# Editing a minibinder against a Clostridium TetR family protein

The target was a bacterial regulatory protein of the TetR family, from Clostridium.

Target sequence: MRETNLSEDKKHNIIYASIDEFSEKGYSKASTNTIMKNAGVSKGLIFHYFGNKKNLYIYIVQYTCDRMSQFLSLNTLKGKYDVFELITDILVRKVQIAYEHPKMYMLIFDAFYNTPDEVKEEFNNKAANIKNSTITMLKDKIDTSKFREDIEYEKAVHLIYVFIEAMTSKHIDAFRSRPDKGLSQIDMLLEELKSYIDILKKGAYESKS

Starting binder sequence: MKELLRKFMKRAERLRRSGDDDDRDELLVVALVLHILFKAFFAEKSDDDDGDSSSSSAFFFLFF

Folding the sequences together gives this model.
């Protein structure tokens, strides 16, 4: 039996009904009966094609990662770029895509920041592979001639990366614990980030001479 | 939260269109604030706290 010949319309309906349900309910509370109803397909069709809820979720997360990567379009970048401008462009593109596709973004966020236990190892590996592939692709896009000659530019790029991660982790918790102070926290965050980024730029680009 | 996101998205768009060197530096800072705000917004909507996914997932969201 060749379930790979499933109508593209039915496959499309299953995919987008799954994105809706998983993003709204999370993995644990998502209902395959609701997915089947909203996709307009029989209960048996989903289980025959995907096997179970876990395999459906794995497929949907991968599909969504591929769509988000297409929207980001990093593989279409040509030439060499200032590393700070490249990071800025990536962050702006990512935020715009998340704003335009909130259900897909929520699905990916839950998958990788609140990973269900039964897929924990697989999705940790998936996240590492996506990270490494993205770093490798962007490595060819960095204008390395802008870095100080007395440093390894890869270390400078890694420090910028670690800085962004650390500031993100630090400030997510602050915003979640005190949402009523969001605007004043933002102004202080802006000033703090300006100061750190200035240090990073001078450290990466400027020689003592 | 949603109104803060919209405010900073408009600010980022104005800075990107400017083309001024000082505005490019500010755009990086604003883009990073937006990155943090989006993650905080979506963290409020999910049950987090299984703990260990943050190291891999933080790298993922920087680039994806």
């Amino acid at each position: 039996m060749r379930e790979t010949n499933l109508s593209e319309d039915k496959k499309h309906n299953i995919i987008y009904a799954s994105i809706d349900e998983f993003s709204e309910k999370g993995y644990s509370k998502a209902s395959t009966n609701t997915i089947m109803k909203n996709a307009g397909v029989s209960k048996g069709l989903i289980f025959h094609y995907f096997g179970n809820k876990k395999n459906l979720y794995i497929y949907i997360v991968q599909y969504t990662c591929d769509r988000m990567s297409q929207f980001l379009s990093l593989n279409t970048l040509k030439g060499k770029y200032d590393v700070f401008e490249l990071i800025t462009d990536i962050l702006v593109r990512k935020v715009q895509i998340a704003y335009e596709h909130p259900k897909m973004y929520m699905l990916i966020f839950d998958a990788f920041y609140n990973t269900p236990d039964e897929v924990k190892e697989e999705f940790n590996n998936k996240a590492a592979n996506i990270k490494n592939s993205t770093i490798t692709m962007l490595k060819d896009k960095i204008d390395t001639s802008k870095f100080r000659e007395d440093i390894e530019y890869e270390k400078a790029v890694h420090l910028i990366y670690v800085f962004i991660e650390a500031m993100t982790s630090k400030h997510i918790d602050a915003f979640r614990s005190r949402p009523d102070k969001g605007l004043s926290q933002i102004d202080m965050l802006l000033e703090e980030l300006k100061s750190y980024i200035d240090i990073l730029k001078k450290g990466a680009y400027e020689s003592k001479s | 939260m949603k109104e803060l996101l919209r405010k900073f998205m408009k600010r980022a768009e104005r800075l990107r269109r400017s083309g001024d060197d000082d505005d490019r530096d500010e755009l990086l800072v604003v883009a990073l604030v937006l990155h943090i705000l989006f993650k905080a917004f979506f963290a409020e909507k999910s049950d987090d706290d299984d703990g260990d996914s943050s190291s891999s997932s933080a790298f993922f969201f920087l680039f994806f």

All structures and effects on binding were computed from predicted complexes, and none was measured.

## Mutant 1: Arg11His/His35Arg/Phe42Tyr/Phe63Tyr

In the starting binder, Arg11 grazed target Leu190, His35 lay against target Leu91 and Thr168, and Phe42 covered target Pro102, Tyr105, Met106 and Phe109. In the C-terminal tail, Phe63 met target Thr134, Leu138 and Tyr161.

With these edits, engagement with the target was predicted to be preserved, and the starting design was kept. Arg35 formed a salt bridge with target Glu165 but approached the like-charged Lys94, so attraction and repulsion may have cancelled. Tyr63 hydrogen-bonded to target Ser69, while Tyr42 lost target Pro102 and Phe109.

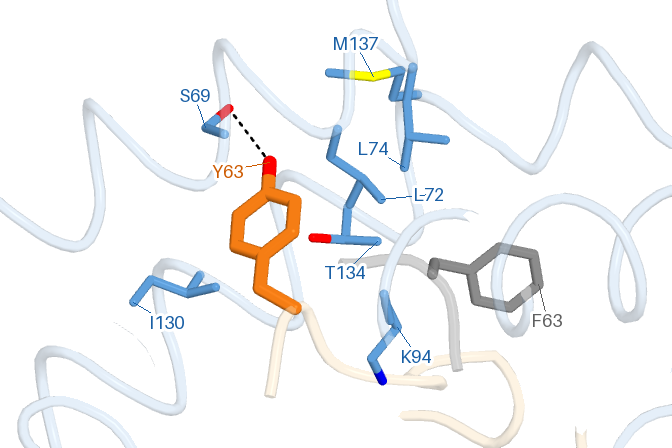
Phe63Tyr, with the old binder overlaid on the new pose, showing the old side chain in gray, the new one in orange and target residues including Ser69, Leu72 and Ile130 in blue. These views use one predicted model apiece and draw its polar contacts as dashes; the text goes by what most predictions agree on, which may be fewer bonds.

## Mutant 2: Phe38Trp/Glu44Arg/Phe60Val/Phe63Leu

On the binder's second helix, Phe38 touched target Val95, Ala98 and Tyr99, while Glu44 had no stable partner. Tail residues Phe60 and Phe63 lay around target Ile130 and Thr134.

Following these edits, the modelled complex showed essentially unchanged binding, and they were dropped. Trp38 reached target Tyr105 and Arg44 paired with target Asp110. The smaller Val60 and Leu63 covered less of the target, possibly offsetting that salt bridge.

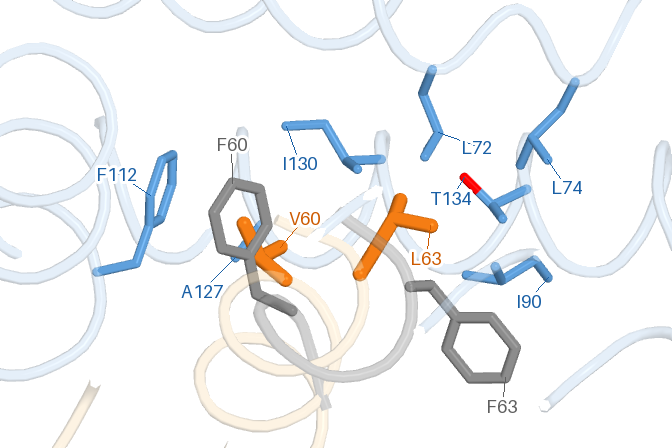
Phe63Leu and Phe60Val with target Leu72, Phe112, Ala127, Ile130 and Thr134.

## Mutant 3: Asp25Thr/Ser46Thr/Asp52Arg/Leu62Gln

Asp25, on the binder's second helix, formed a salt bridge with target Lys201. Beyond the helix, Ser46 skimmed target Met106 and Phe109, Asp52 had no lasting contact, and Leu62 touched target Leu91, Tyr161 and Ile164.

This variant was predicted to gain affinity and became the best design so far. Thr25 held target Lys201 through a hydrogen bond, and Thr46 settled against target Met106 and Phe109, plausibly helped by its extra methyl group. Arg52 met target Tyr113, and Gln62 hydrogen-bonded to target Tyr161. No single edit could be credited.

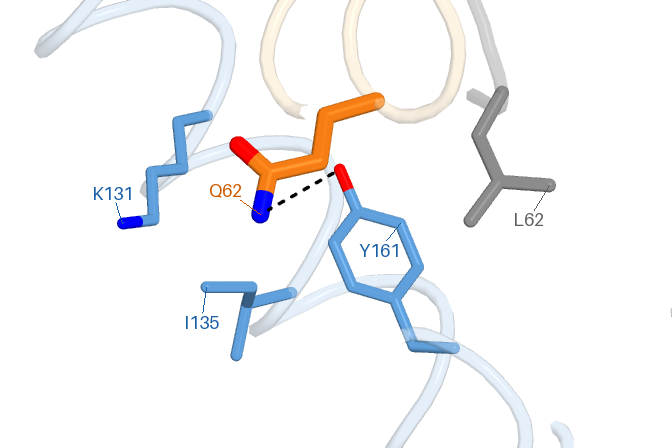
Leu62Gln with target Lys131, Ile135 and Tyr161, the old binder overlaid on the new pose.

## Mutant 4: Phe38Val/Ser57Ala/Phe61Val

Binder Phe38 rested on target Val95, Ala98 and Tyr99, Ser57 hydrogen-bonded to target Tyr113, and Phe61 lay along target Tyr161, Ile164 and Glu165.

In the prediction, these edits rendered the binder neither more nor less potent, and they were set aside. Val38 touched target Val95, Ala98 and Tyr105, Ala57 stayed on target Tyr113, and Val61 largely disengaged. Neither aromatic ring appeared essential.

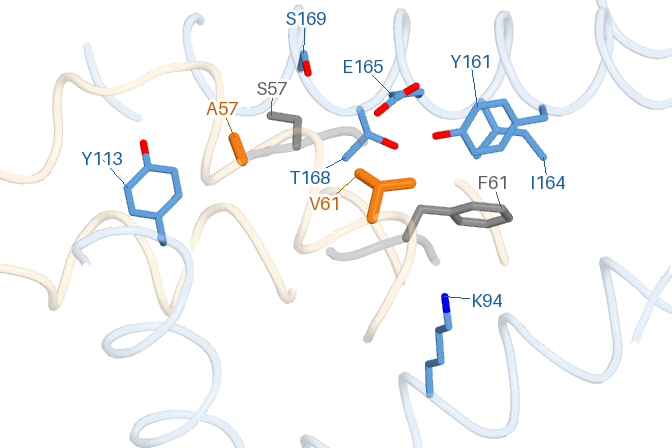
Phe61Val and Ser57Ala with target Lys94, Tyr113, Tyr161 and Ile164.

## Mutant 5: Arg6Met/Phe8Gln/Glu44Met/Gln62Phe

On the binder's first helix, Arg6 hydrogen-bonded to target Tyr99 and Phe8 touched target Ile186 and Leu190. Glu44 brushed target Arg176, and Gln62 contacted target Lys131 and Tyr161.

Where these edits were made, computed affinity was preserved, and none was kept. Met6 lay on target Tyr99 and Met44 on target Pro179, perhaps compensating for the faint contacts of Gln8 and Phe62.

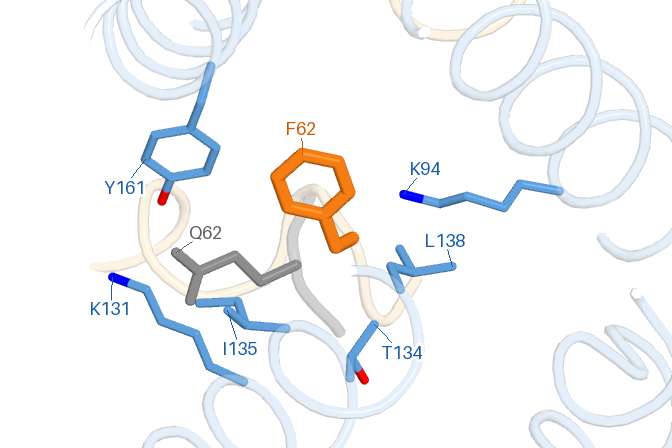
Gln62Phe with target Lys94, Lys131, Thr134 and Tyr161.

## Mutant 6: Val29Ala/His35Asn/Phe38Val

All three positions lay on the binder's second helix. Val29 touched target Leu190, Leu193 and Lys194, His35 met target Leu91 and Thr168, and Phe38 covered target Val95, Ala98 and Tyr99.

Once the binder took on these edits, its predicted engagement was enhanced, making this the best design so far. Asn35 hydrogen-bonded to the backbone of target Leu91, Ala29 kept target Leu193 and Lys194, and Val38 reached target Tyr105. Binder Thr25, Glu26 and Val30 gained contacts, suggesting that smaller side chains let the helix sit closer. Phe38Val had brought no gain in mutant 4, though it was never tested alone.

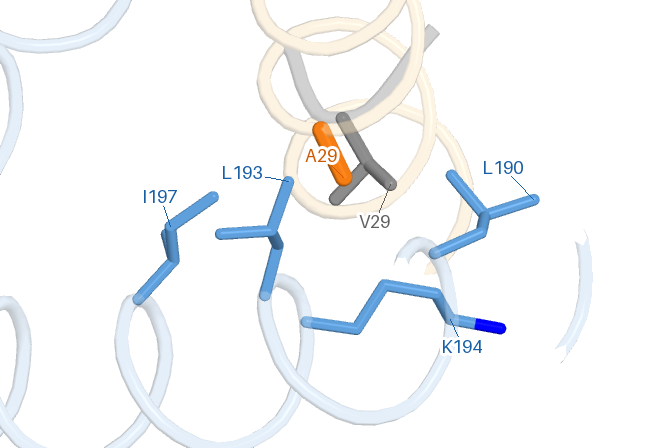
Val29Ala with target Leu190, Leu193, Lys194 and Ile197.

## Mutant 7: Arg6Trp/Arg52Tyr/Ala58His/Phe63Leu

Binder Arg6 hydrogen-bonded to target Tyr99. Arg52 and Ala58 grazed target Asn114 and Glu165 respectively, and Phe63 now touched target Met68 and Ile130.

Following these edits, predicted binding was about the same, so they were not retained. Tyr52 and His58 both leaned on target Tyr113, and Leu63 moved to target Thr134. Trp6 lost the hydrogen bond, which may have balanced the added packing.

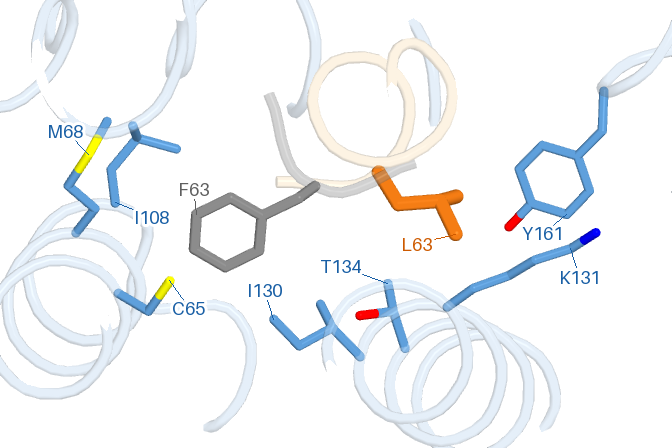
Phe63Leu with target Met68, Ile130 and Thr134.

## Mutant 8: Phe8Tyr/Lys39Phe/Ala40Leu/Phe42Tyr

Binder Phe8 touched target Ile186. Near the end of the second helix, Lys39 lay against target Phe109, Thr168 and Ile172, Ala40 scarcely reached target Ile172, Phe175 and Arg176, and Phe42 covered the patch around target Tyr105.

These edits rendered the binder more potent in the prediction, and it became the best design so far. Phe39 nestled among target Phe109, Tyr113 and Ile172, and Leu40 engaged the residues that alanine had only skimmed. Tyr8 hydrogen-bonded to target Asp187, and Tyr42 to the backbone of target Ala98. Replacing a charge in mostly nonpolar surroundings, filling space and adding hydrogen bonds could each have helped, but their shares were not separated.

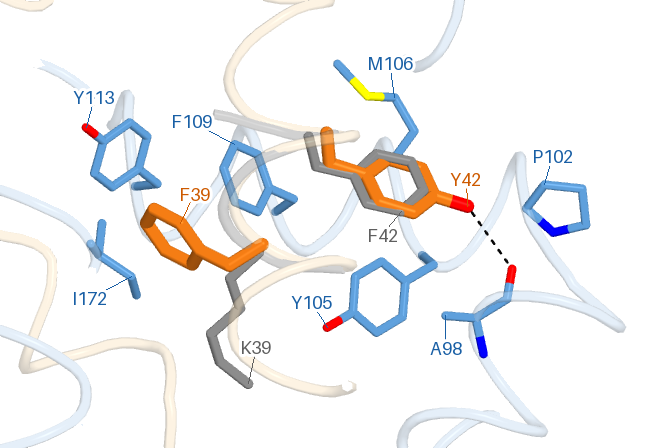
Phe42Tyr and Lys39Phe with target Ala98, Tyr105, Phe109, Tyr113 and Ile172.

## Mutant 9: Met9Trp/Val30Phe/Lys45Met/Gln62Trp

Binder Met9 touched target Val95 and Tyr99, Val30 met target Leu190, and Lys45 lay on target Met106. Gln62 had only glancing contacts, including target Lys94.

Where these edits were made, predicted affinity slipped, and they were discarded. Trp9 shifted toward target Val92 and Gln96, Trp62 found target Met68, and Phe30 and Met45 gained no new partners. Binder Tyr8 lost its hydrogen bond to target Asp187, and Glu26 its salt bridge to target Lys194. The larger rings may have displaced helices that already fitted closely.

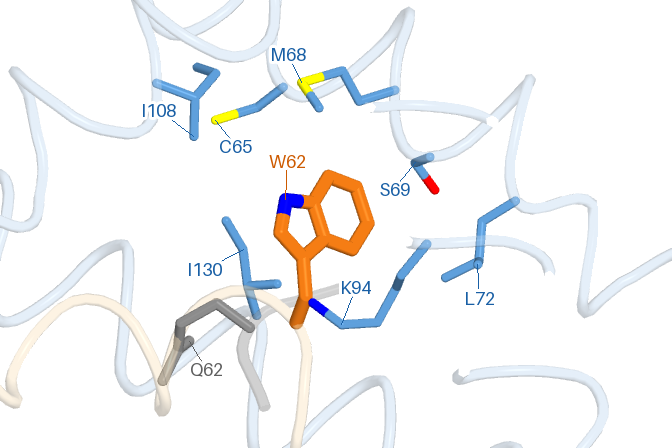
Gln62Trp with target Met68, Lys94 and Ile130.

## Mutant 10: Arg24Lys/Asp48Gly/Ser57Phe/Phe61Ile

Binder Arg24 paired with target Glu85, and Phe61 touched target Tyr161 and Ile164. Asp48 and Ser57 made little or no contact.

With these edits, engagement was expected to be preserved, and the best design so far stood. Lys24 kept the salt bridge, suggesting that either positive side chain could serve. Ile61 moved to target Thr168, while Gly48 and Phe57 hardly engaged.

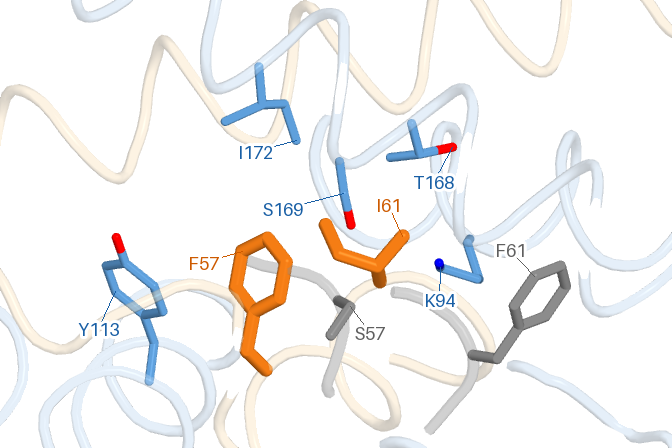
Phe61Ile and Ser57Phe with target Lys94, Thr168 and Ser169, the old binder overlaid on the new pose.

## Mutant 11: Arg16Glu/Ser56Glu/Gln62Thr/Phe63Tyr

Binder Arg16 rested on target Val92, and Phe63 on target Ile90 and Thr134. Ser56 and Gln62 only skimmed the surface.

Following these edits, the complex showed unchanged computed binding, and they were dropped. Glu16 loosened from target Val92, Glu56 and Thr62 had no stable partners, and Tyr63 retained target Thr134. These positions probably contributed little.

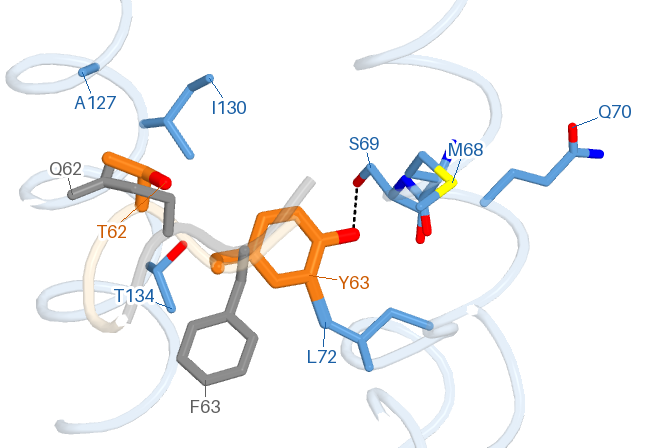
Phe63Tyr and Gln62Thr with target Met68, Ile130 and Thr134.

## Mutant 12: Ala43Glu/Thr46Val/Ser57Ala/Gln62Thr

Binder Ala43 and Thr46 both touched target Phe109, and Thr46 also met target Met106 and hydrogen-bonded to Asn114. Ser57 and Gln62 were loosely engaged.

This variant was predicted to keep the affinity of the best design so far and was not adopted. Glu43 formed a salt bridge with target Arg176 and a hydrogen bond with target Tyr113, which Val46 and Ala57 also touched. Losses may have offset this: valine lacked threonine's hydrogen-bonding hydroxyl, and binder Leu40 left target Arg176.

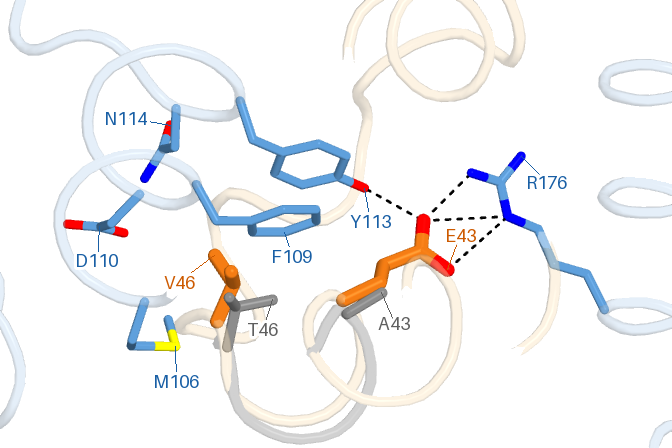
Thr46Val and Ala43Glu with target Phe109, Tyr113, Asn114 and Arg176.

## Mutant 13: Arg24Lys/Ser53Asp/Phe61Val/Phe63Tyr

Binder Arg24 paired with target Glu85 and Ser53 brushed target Tyr113. Phe61 touched target Tyr161 and Ile164, and Phe63 met target Ile90 and Thr134.

The edits left the modelled binder neither more nor less potent and were not kept. Lys24 preserved the salt bridge, Asp53 stayed peripheral and Val61 met target Thr168. Tyr63 mostly withdrew, suggesting that this tail contact was dispensable.

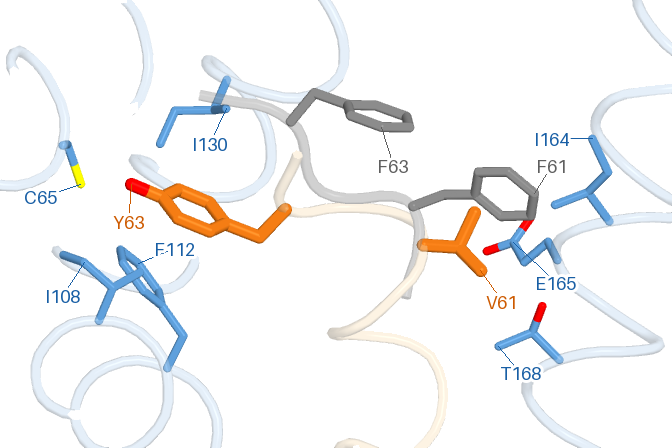
Phe63Tyr and Phe61Val with target Ile130, Ile164 and Thr168, the old binder overlaid on the new pose.

## Mutant 14: Asp21Glu/Arg24Lys/Phe59Gln/Gln62Thr

Binder Asp21 just reached target Lys201, Arg24 paired with target Glu85, and Phe59 and Gln62 grazed target Lys94.

Where these edits were made, predicted affinity held level, and they were set aside. The longer Glu21 formed a salt bridge with target Lys201 but neared the negative Glu85, possibly cancelling the benefit. Lys24 kept its pairing, and Gln59 and Thr62 touched target Glu165.

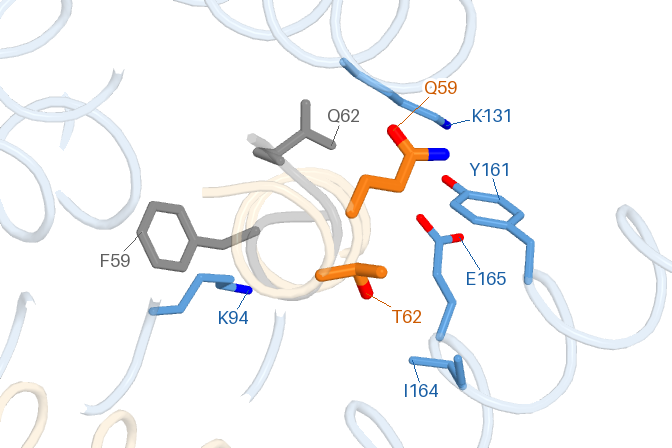
Gln62Thr and Phe59Gln with target Lys94, Ile164 and Glu165, the old binder overlaid on the new pose.

## Mutant 15: Arg11Val/Phe59Ser/Phe60Tyr/Phe61Leu

Binder Arg11 sat near the like-charged target Lys194. Phe59 skimmed target Lys94, Phe60 touched target Leu91 and Thr168, and Phe61 met target Tyr161 and Ile164.

With these edits, engagement was again predicted to be preserved, and none went forward. Val11 and Ser59 had no stable contacts, and Tyr60 and Leu61 only faint ones. Relief of the repulsion may have balanced the lost packing, or neither mattered much.

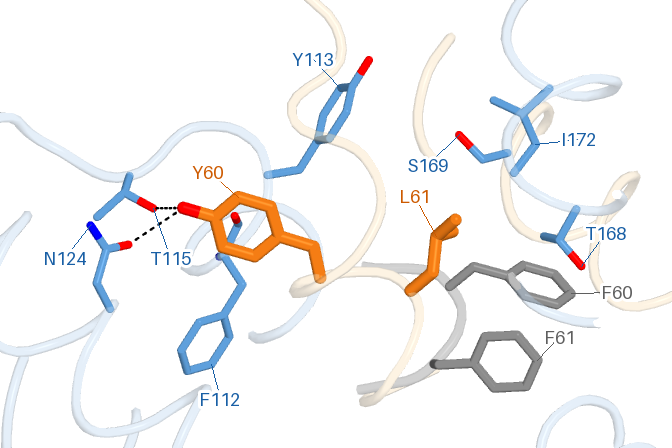
Phe61Leu and Phe60Tyr with target Phe112, Tyr113, Asn124 and Thr168, the old binder overlaid on the new pose.

## Mutant 16: Arg24Lys/Val33Leu/Phe59Pro/Phe63Tyr

Binder Val33 lay against target Leu189 and Leu190. Arg24 paired with target Glu85, Phe59 grazed target Lys94, and Phe63 touched target Ile90 and Thr134.

Following these edits, modelled binding was unchanged, and they were dropped. Leu33 touched target Ile186 and Leu190, apparently trading one hydrophobic partner for another. Lys24 kept the salt bridge, Pro59 stayed marginal, and Tyr63 hydrogen-bonded to target Tyr161.

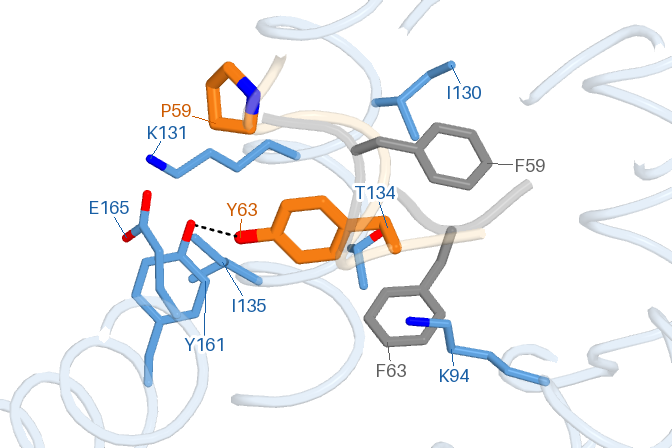
Phe63Tyr and Phe59Pro with target Lys131, Tyr161 and Glu165.

## Mutant 17: Leu4Ile/Leu32Ile/Phe63Ile

Binder Leu4 touched target Leu183, Leu32 sat among target Leu91, Ile164 and Leu193, and Phe63 met target Ile90 and Thr134.

This variant was expected to match the affinity of the best design so far and did not replace it. Ile4 kept its partner, Ile32 lost target Leu91, and Ile63 moved to target Ala127 and Ile130. Retaining hydrophobic character probably sufficed.

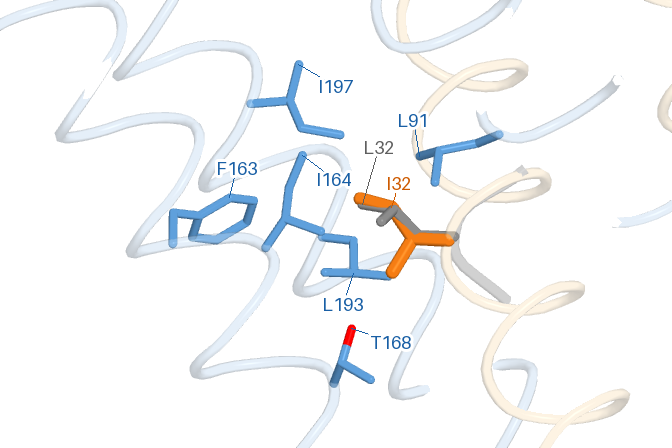
Leu32Ile with target Leu91, Ile164 and Leu193.

## The final design and what the predictions favor

Mutant 8 was the overall best, with a confidently modelled interface and far better predicted binding than the start. It carried Phe8Tyr/Asp25Thr/Val29Ala/His35Asn/Phe38Val/Lys39Phe/Ala40Leu/Phe42Tyr/Ser46Thr/Asp52Arg/Leu62Gln.

Final binder sequence: MKELLRKYMKRAERLRRSGDDDDRTELLAVALVLNILVFLFYAEKTDDDDGRSSSSSAFFFQFF

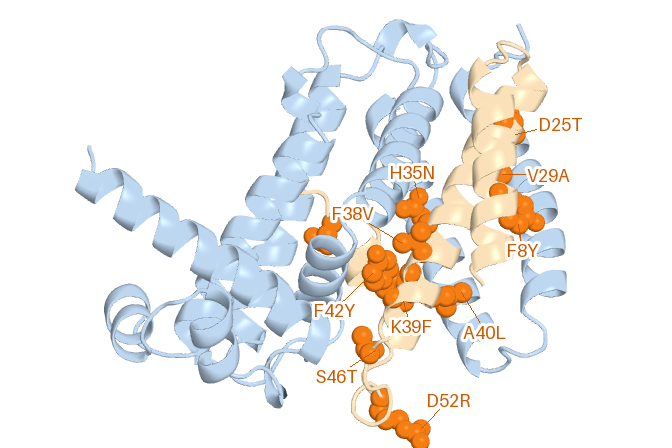
The whole final complex, with the target in pale blue, the binder in pale orange and side chains that differ from the start as orange spheres.

The predictions favored an interface carried by the binder's second helix. Its nonpolar residues at 27, 28, 31 to 34, 36 and 37 met a target surface including Thr88, Leu91, Val95, Ile164, Ile172, Ile186 and Leu190, supported by binder Leu4, Tyr8 and Met9 on the first helix.

The favored edits came in groups. One placed smaller side chains at binder positions 29, 35 and 38, with Asn35 bonding to the target backbone. Another put large hydrophobic residues at 39 and 40 and hydrogen-bonding tyrosines at 8 and 42. A third included threonines at 25 and 46. At binder position 24, either arginine or lysine suited target Glu85.

The predictions argued against adding bulky rings at binder positions 9, 30 and 62 together, and showed no net gain from new salt bridges placed beside a like charge. The tail from 57 onward changed partners readily and tolerated many side chains, so the predictions favored protecting the close fit of the helices over adding contacts there.